# A nanobody against a Kyrpidia serine protease

Our starting design is a 124-residue nanobody that leans mainly on its CDR3 loop to hold a serine protease from Kyrpidia, possibly just one domain of it.

The target: MRCWADIRGDIVVFTLEETSSGQVQPRPPVSPEVSRAMPGRSGVLIHAVGGVGLNQIGGCIDVLNIHAYVKQIDVPRLAYVATDVRQLTAFMRVAKAWGLHGRASYFNHMADALEHLGGSSVRAVMTA

The starting nanobody: QVQLQESGGGLEQAGDSLRLSCAASGLTDSNTVDGWFRQAPGKEREFVAYISLRDGSTYYTNSVKGRFTISRDNAKNTVYLQMNSLKPEDTAVYYCARWDPIEYLLYGYESVYWGQGTQVTVSS

Structure prediction before any mutation:
Amino acid sequence: MRCWADIRGDIVVFTLEETSSGQVQPRPPVSPEVSRAMPGRSGVLIHAVGGVGLNQIGGCIDVLNIHAYVKQIDVPRLAYVATDVRQLTAFMRVAKAWGLHGRASYFNHMADALEHLGGSSVRAVMTA
Amino acid sequence: QVQLQESGGGLEQAGDSLRLSCAASGLTDSNTVDGWFRQAPGKEREFVAYISLRDGSTYYTNSVKGRFTISRDNAKNTVYLQMNSLKPEDTAVYYCARWDPIEYLLYGYESVYWGQGTQVTVSS
Repeated sequence: MRCWADIRGDIVVFTLEETSSGQVQPRPPVSPEVSRAMPGRSGVLIHAVGGVGLNQIGGCIDVLNIHAYVKQIDVPRLAYVATDVRQLTAFMRVAKAWGLHGRASYFNHMADALEHLGGSSVRAVMTA
Repeated sequence: QVQLQESGGGLEQAGDSLRLSCAASGLTDSNTVDGWFRQAPGKEREFVAYISLRDGSTYYTNSVKGRFTISRDNAKNTVYLQMNSLKPEDTAVYYCARWDPIEYLLYGYESVYWGQGTQVTVSS
């Protein structure tokens, strides 16, 4: 699985993607520019692309480290984006395990999640 | 400077138990975690379990939940992995690790302090 981060306004966007190549090289998921911008953001978005497995969502170290970041920095709002409802359900279980379910919202589309994190109310697939 | 040394690996039969130890030296802070990773031949190194040095909270990969238990002795600066109900799929080199989750996001595996690894082999 591959993970990277981007900044969109006041939001850190983490993207998770399953790769068919199988080999994971030790490289930073976050560029130096993004790293300097990560503290003080008001929201985090986690986007699972394509075939990210349900057990990877529950146990992958990138998912673990992202949630540790959210908790340690005390980021006020968290959004998940995935097209598969089973992936969103797996994320809901992870958010509950971290005590973050009260800040979490769930979406099928990136645009809706970004609008929500920007302070506008939007329809979520599931809310905590 | 952090140094990690694993011990306790060996050859076991399926269903058996084994306890791994990791003696750590060097500084700790509240932002770091200790954990175990494993690597089977020809596969990527995968996360197994961690324990937070701040509050003792634990997390496990799904394939080991209910079978493996991570624990820590703060006085000895030693972390343990109790492995019960071993399966042939648990065969791997097990690495003790210490890292800061945020540094891991920035720098990946290069930010992790690794032990040298200990072999665990489980025959059916």

Numbering runs sequentially along each chain, without an antibody scheme. Nothing here is measured: every structure and outcome is a computer prediction.

CDR3 lies against the target's helical stretch from I61 to Y69. The binder's W99 hydrogen-bonds to target N65, while its L105 nestles among F14, P29, V30, N65, I66 and Y69 and pairs backbone to backbone with V30. To either side, CDR1 reaches target Q72 and CDR2 meets L64 and W98.

## 1. Y50P and L106M

Let's talk about Y50P in CDR2, paired with L106M in CDR3. Together they leave predicted binding about unchanged. Proline keeps the tyrosine's contact with target L64 but loses W98, and methionine keeps S35 but loses V30. The binder's Y59 picks up target V94 and A97, perhaps compensating. The starting design remains the running best.

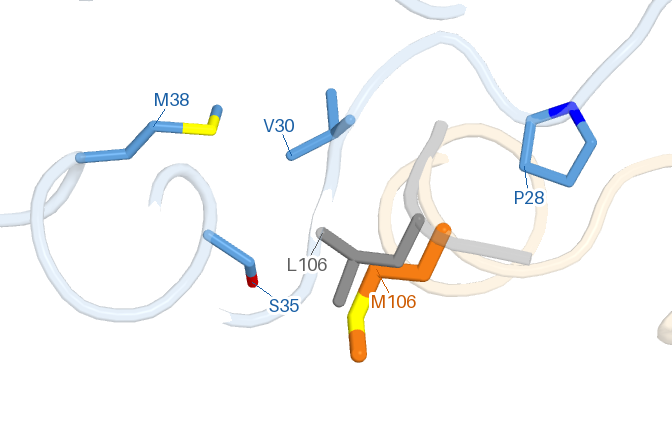
L106M beside target V30, S35 and M38, with the old side chain gray, the new one orange and target residues blue. The close-ups each come from a single predicted structure, whose polar contacts are dashed; the text follows the consensus of the predictions, so the two can differ.

## 2. L105Y

With L105Y in CDR3, predicted engagement of the target wanes sharply. The candidate has no reliable pose to inspect. Leucine fills a largely hydrophobic pocket around target F14, V30 and I66, which is probably too tight for a long, polar-tipped ring. Leucine stays.

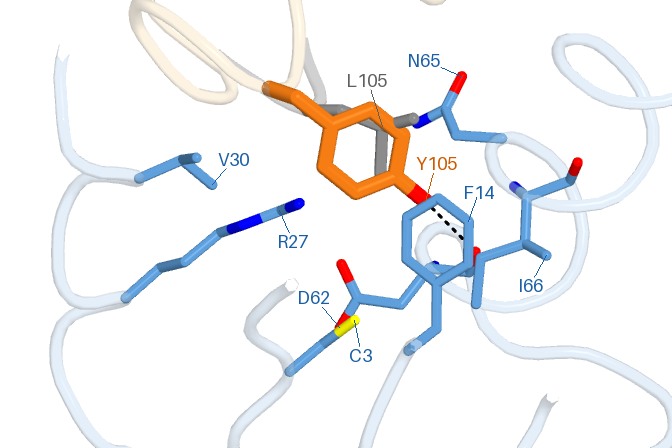
L105Y with target F14, V30, N65 and I66.

## 3. Y107V and G108T

The candidate carrying Y107V and G108T is predicted to bind less favorably than the running best. Its placement is uncertain. Both original CDR3 residues only graze the target near P28, so contacts explain little. Two beta-branched side chains may distort the loop, but we can't apportion blame. Neither is kept.

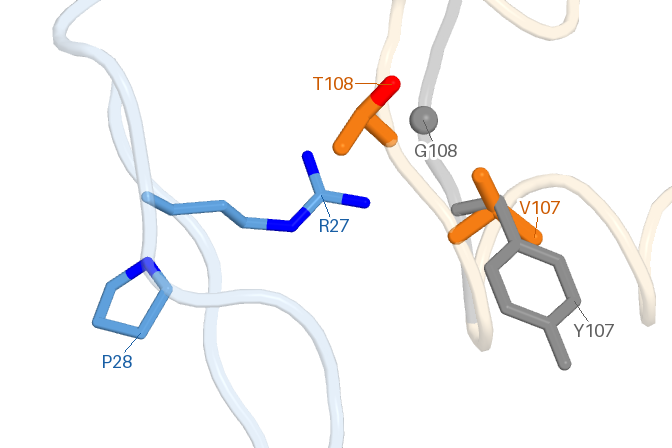
Y107V and G108T near target R27 and P28.

## 4. P101L and I102V

Seemingly, P101L with I102V, both in CDR3, gives higher predicted affinity than the running best. Proline rests on target N65 and A68; leucine covers A68 and Y69, and its backbone hydrogen-bonds to N65. Isoleucine lies against target Y69 and I73, whereas the smaller valine only brushes S35 and Y69.

The pose shifts, bringing binder R54 onto target Q72 and binder Y59 onto W98. We can't credit either mutation separately, and both go forward.

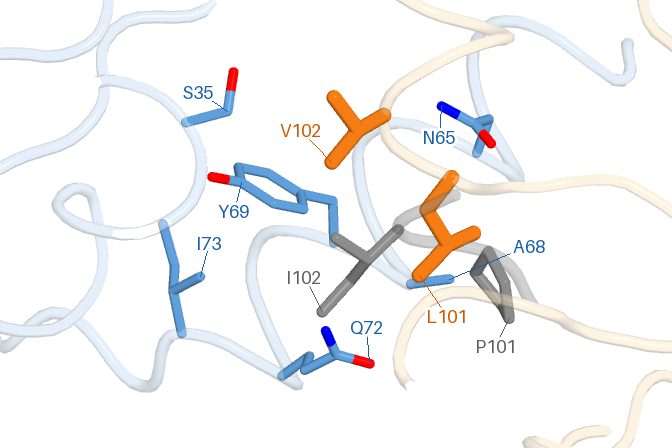
P101L and I102V with target N65, A68, Y69 and I73.

## 5. S52I

As for S52I in CDR2, the binder is predicted to end up binding worse. Serine hardly reaches target Q72, while isoleucine settles on L64. But the pose moves, and target W98, Q72 and L64 lose touch with binder Y50, R54 and W99, respectively. The added bulk apparently displaces useful contacts, so serine stays.

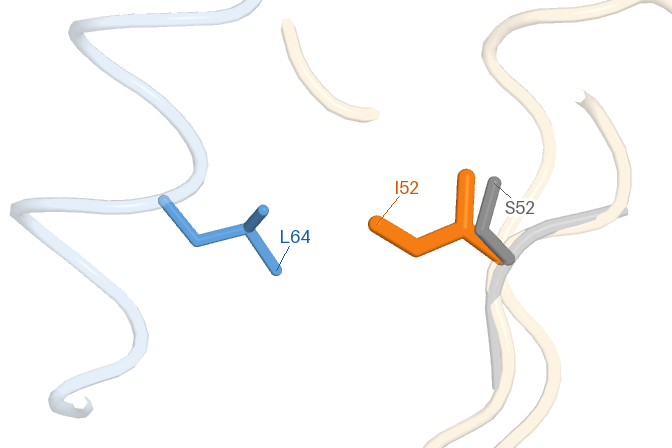
S52I near target L64, with the old binder laid onto the new pose.

## 6. Y104F

Let's talk about Y104F in CDR3. It is predicted to hurt binding badly. Phenylalanine still lies against target I61, D62 and N65, but without a hydroxyl it loses the hydrogen bond to D62. That may leave an acidic group poorly satisfied at the interface. We keep tyrosine.

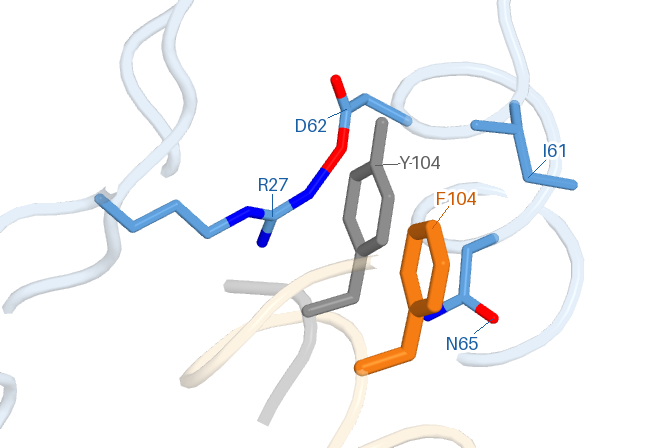
Y104F with target I61, D62 and N65.

## 7. N31E

Modelled engagement falls steeply with N31E in CDR1. Asparagine hydrogen-bonds to target Q72, while the glutamate candidate finds no convincing pose. A longer, charged side chain may fit this spot poorly. The running best stands.

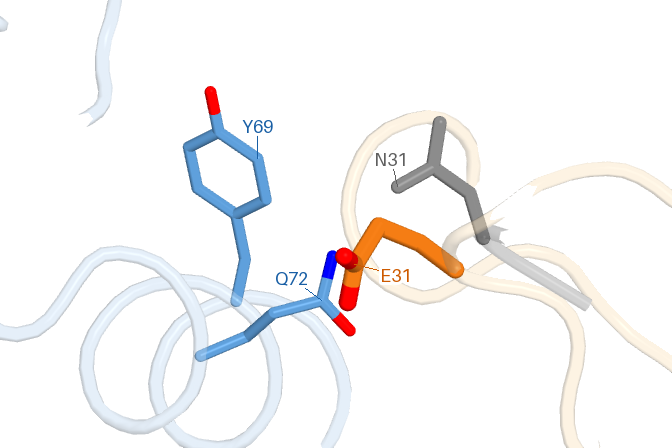
N31E near target Y69 and Q72, with the variant laid onto the earlier design's pose.

## 8. Y50P

With Y50P alone, the modelled complex is far less favorable than that of the running best. No dependable pose emerges. Tyrosine here covers target A68 and W98, and proline would remove that broad ring and could strain the strand. Since candidate 1 tolerates it alongside L106M, the cost seems to depend on the surrounding sequence and pose. Tyrosine stays.

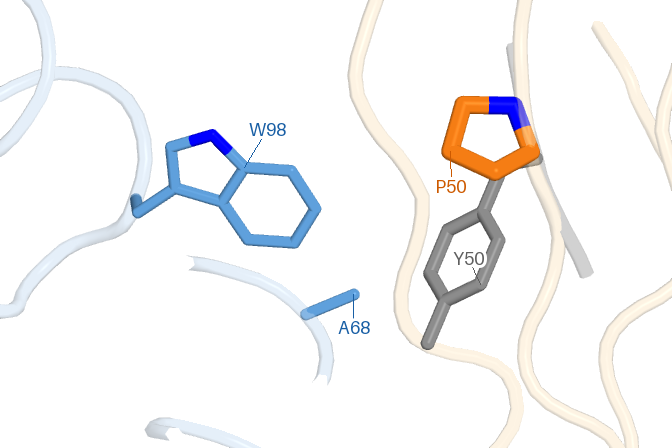
Y50P beside target A68 and W98.

## 9. D100N

D100N in CDR3 appears to raise predicted affinity above that of the running best. Both side chains merely skim target N65, so the contacts don't explain it. Removing a negative charge might settle the loop or ease repulsion from the target. This becomes the running best.

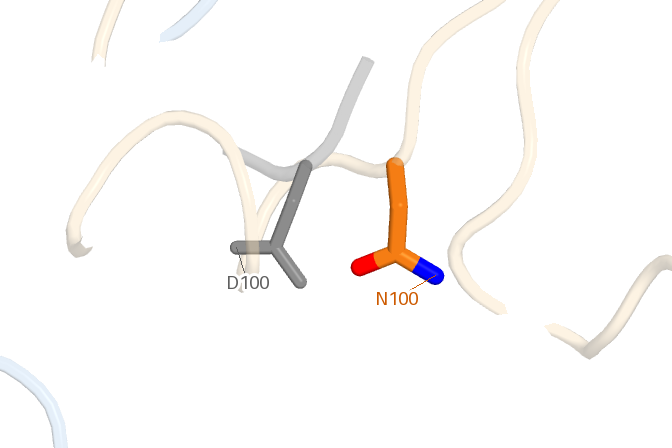
D100N, with no target residue close enough to be drawn.

## 10. L106P

As for L106P, computed binding ends up much worse. Leucine rests on target P32 and S35; with proline, the model cannot place the binder with confidence. Methionine, tolerated in candidate 1, preserves an ordinary backbone. Proline constrains it, possibly disturbing the neighboring L105. We leave this mutation behind.

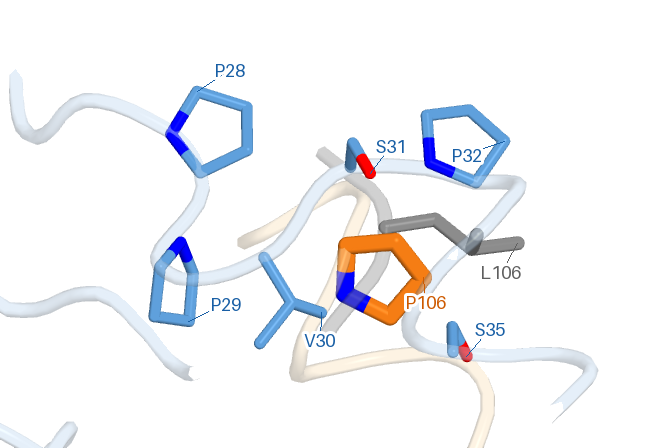
L106P with target V30, P32 and S35.

## 11. Y104F, with N100 in place

Let's talk about Y104F on this newer background. It does heavy damage to predicted binding. The ring retains target I61 and N65 and gains R27, which also hydrogen-bonds to the residue's backbone. Yet the bond to target D62 disappears again, and the gains apparently cannot replace it. Tyrosine remains.

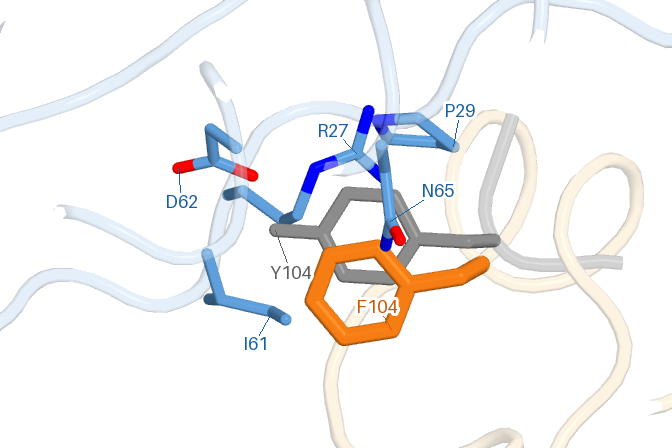
Y104F among target R27, I61, D62 and N65.

## 12. Y104L

With Y104L, predicted engagement weakens. Leucine also holds target I61 and N65, makes the backbone bond to R27 and loses D62. All the replacements here lack the hydroxyl, which points to its value, though the contacts don't say why leucine costs less than phenylalanine. The running best is unchanged.

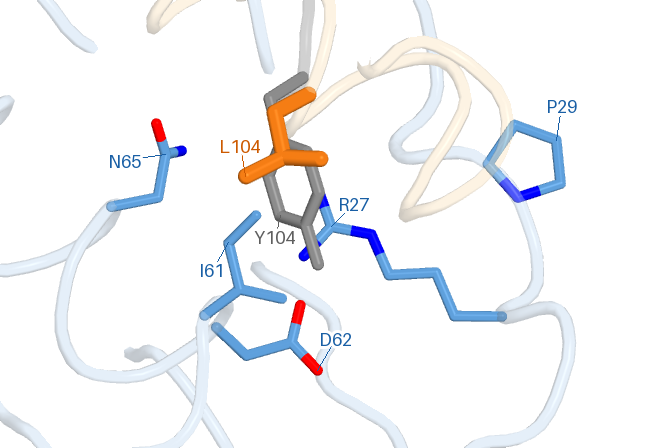
Y104L with target R27, I61, D62 and N65.

## 13. R54Y

The R54Y candidate is predicted to bind about as favorably as the running best. Either side chain at this CDR2 position leans on target Q72, suggesting that positive charge is dispensable. A new backbone hydrogen bond from binder S30 to Q72 brings no clear benefit. Arginine is retained.

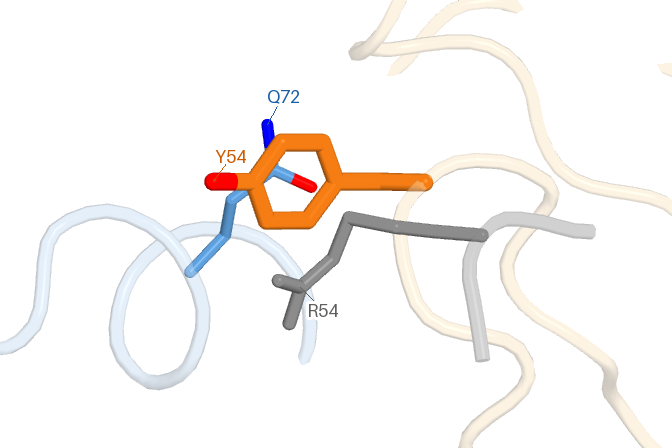
R54Y beside target Q72.

## 14. N31R and Y59F

Combining N31R in CDR1 with Y59F in CDR2 seemingly lowers predicted affinity. Arginine gives up the asparagine's hydrogen bond and scarcely meets target Q72. Phenylalanine keeps target A97 and W98 and adds L64. Candidate 7 makes us suspect position 31, but this pair can't settle that. Neither goes forward.

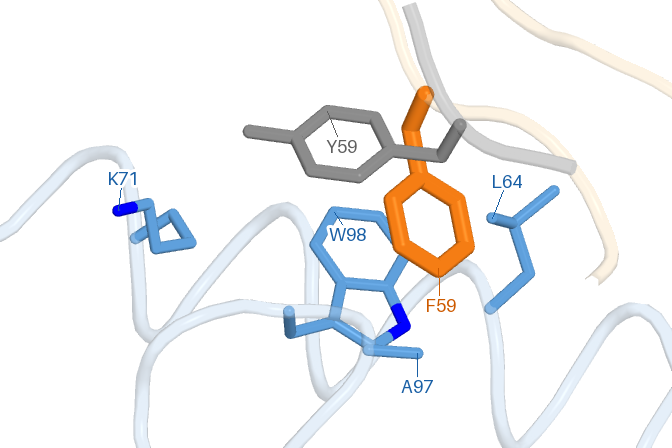
Y59F with target L64, A97 and W98.

## 15. L101P

As for L101P, which restores the original proline, the binder is predicted to bind better. It gives up leucine's backbone bond to target N65 and contact with Y69, and sits on N65 and A68. The pose shifts: binder V33 meets target L64, Y50 hydrogen-bonds to the backbone of target G59, and R54 reaches W98, while binder N31 releases Q72.

Proline may stiffen CDR3 in a useful shape. We keep it, and the result hints that valine drove the gain in candidate 4, although I102V is never tested alone.

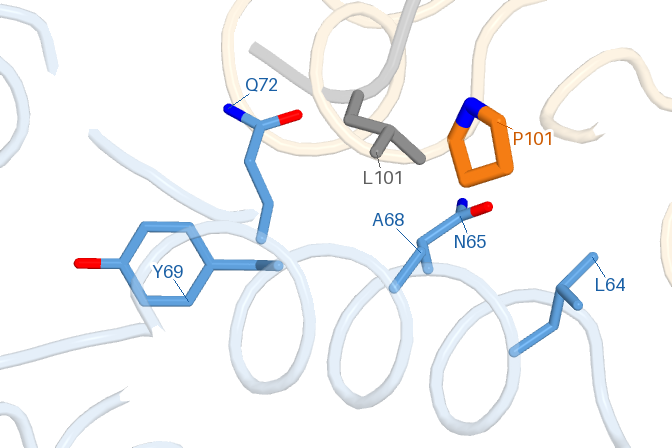
L101P with target N65, A68 and Y69.

## What this target wants

Candidate 15 is the overall best, with a confidently modelled interface and far better predicted binding than the start. It differs only by D100N and I102V.

The final sequence: QVQLQESGGGLEQAGDSLRLSCAASGLTDSNTVDGWFRQAPGKEREFVAYISLRDGSTYYTNSVKGRFTISRDNAKNTVYLQMNSLKPEDTAVYYCARWNPVEYLLYGYESVYWGQGTQVTVSS

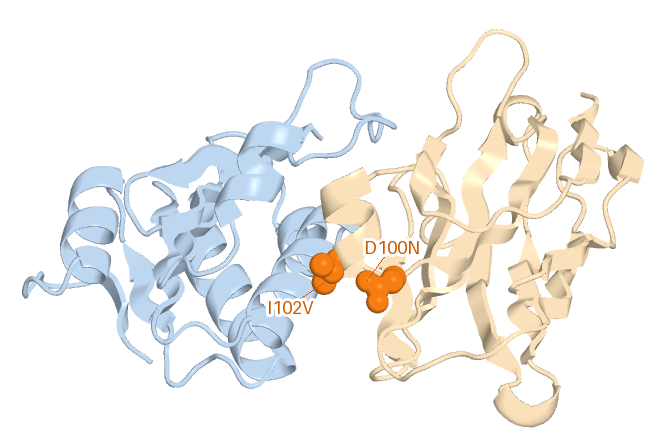
The final complex, target pale blue and binder pale orange, with side chains that differ from the start as orange spheres.

The predictions favor a binder built around CDR3. Leucine at 105 fills the target's hydrophobic pocket and pairs with the V30 backbone, supported by leucine at 106. Tryptophan at 99 covers target I61 and bonds to N65. Neutral asparagine at 100, proline at 101 and a compact valine at 102 suit the loop where it crosses the helix. Tyrosine is preferred at 104, although the final pose shows it on target I61 without the D62 bond.

In CDR2, tyrosines at 50 and 59 cover the target around G59, and framework residues N62 and K65 hydrogen-bond to target N55. Binder position 54 accepts arginine or tyrosine, at least in the earlier pose.

The predictions argue against tyrosine at 105, hydroxyl-free replacements at 104, proline at 106 or alone at 50, isoleucine at 52, glutamate at 31, and the Y107V and G108T pair. Above all, they favor preserving the fit of CDR3 over simply adding contacts.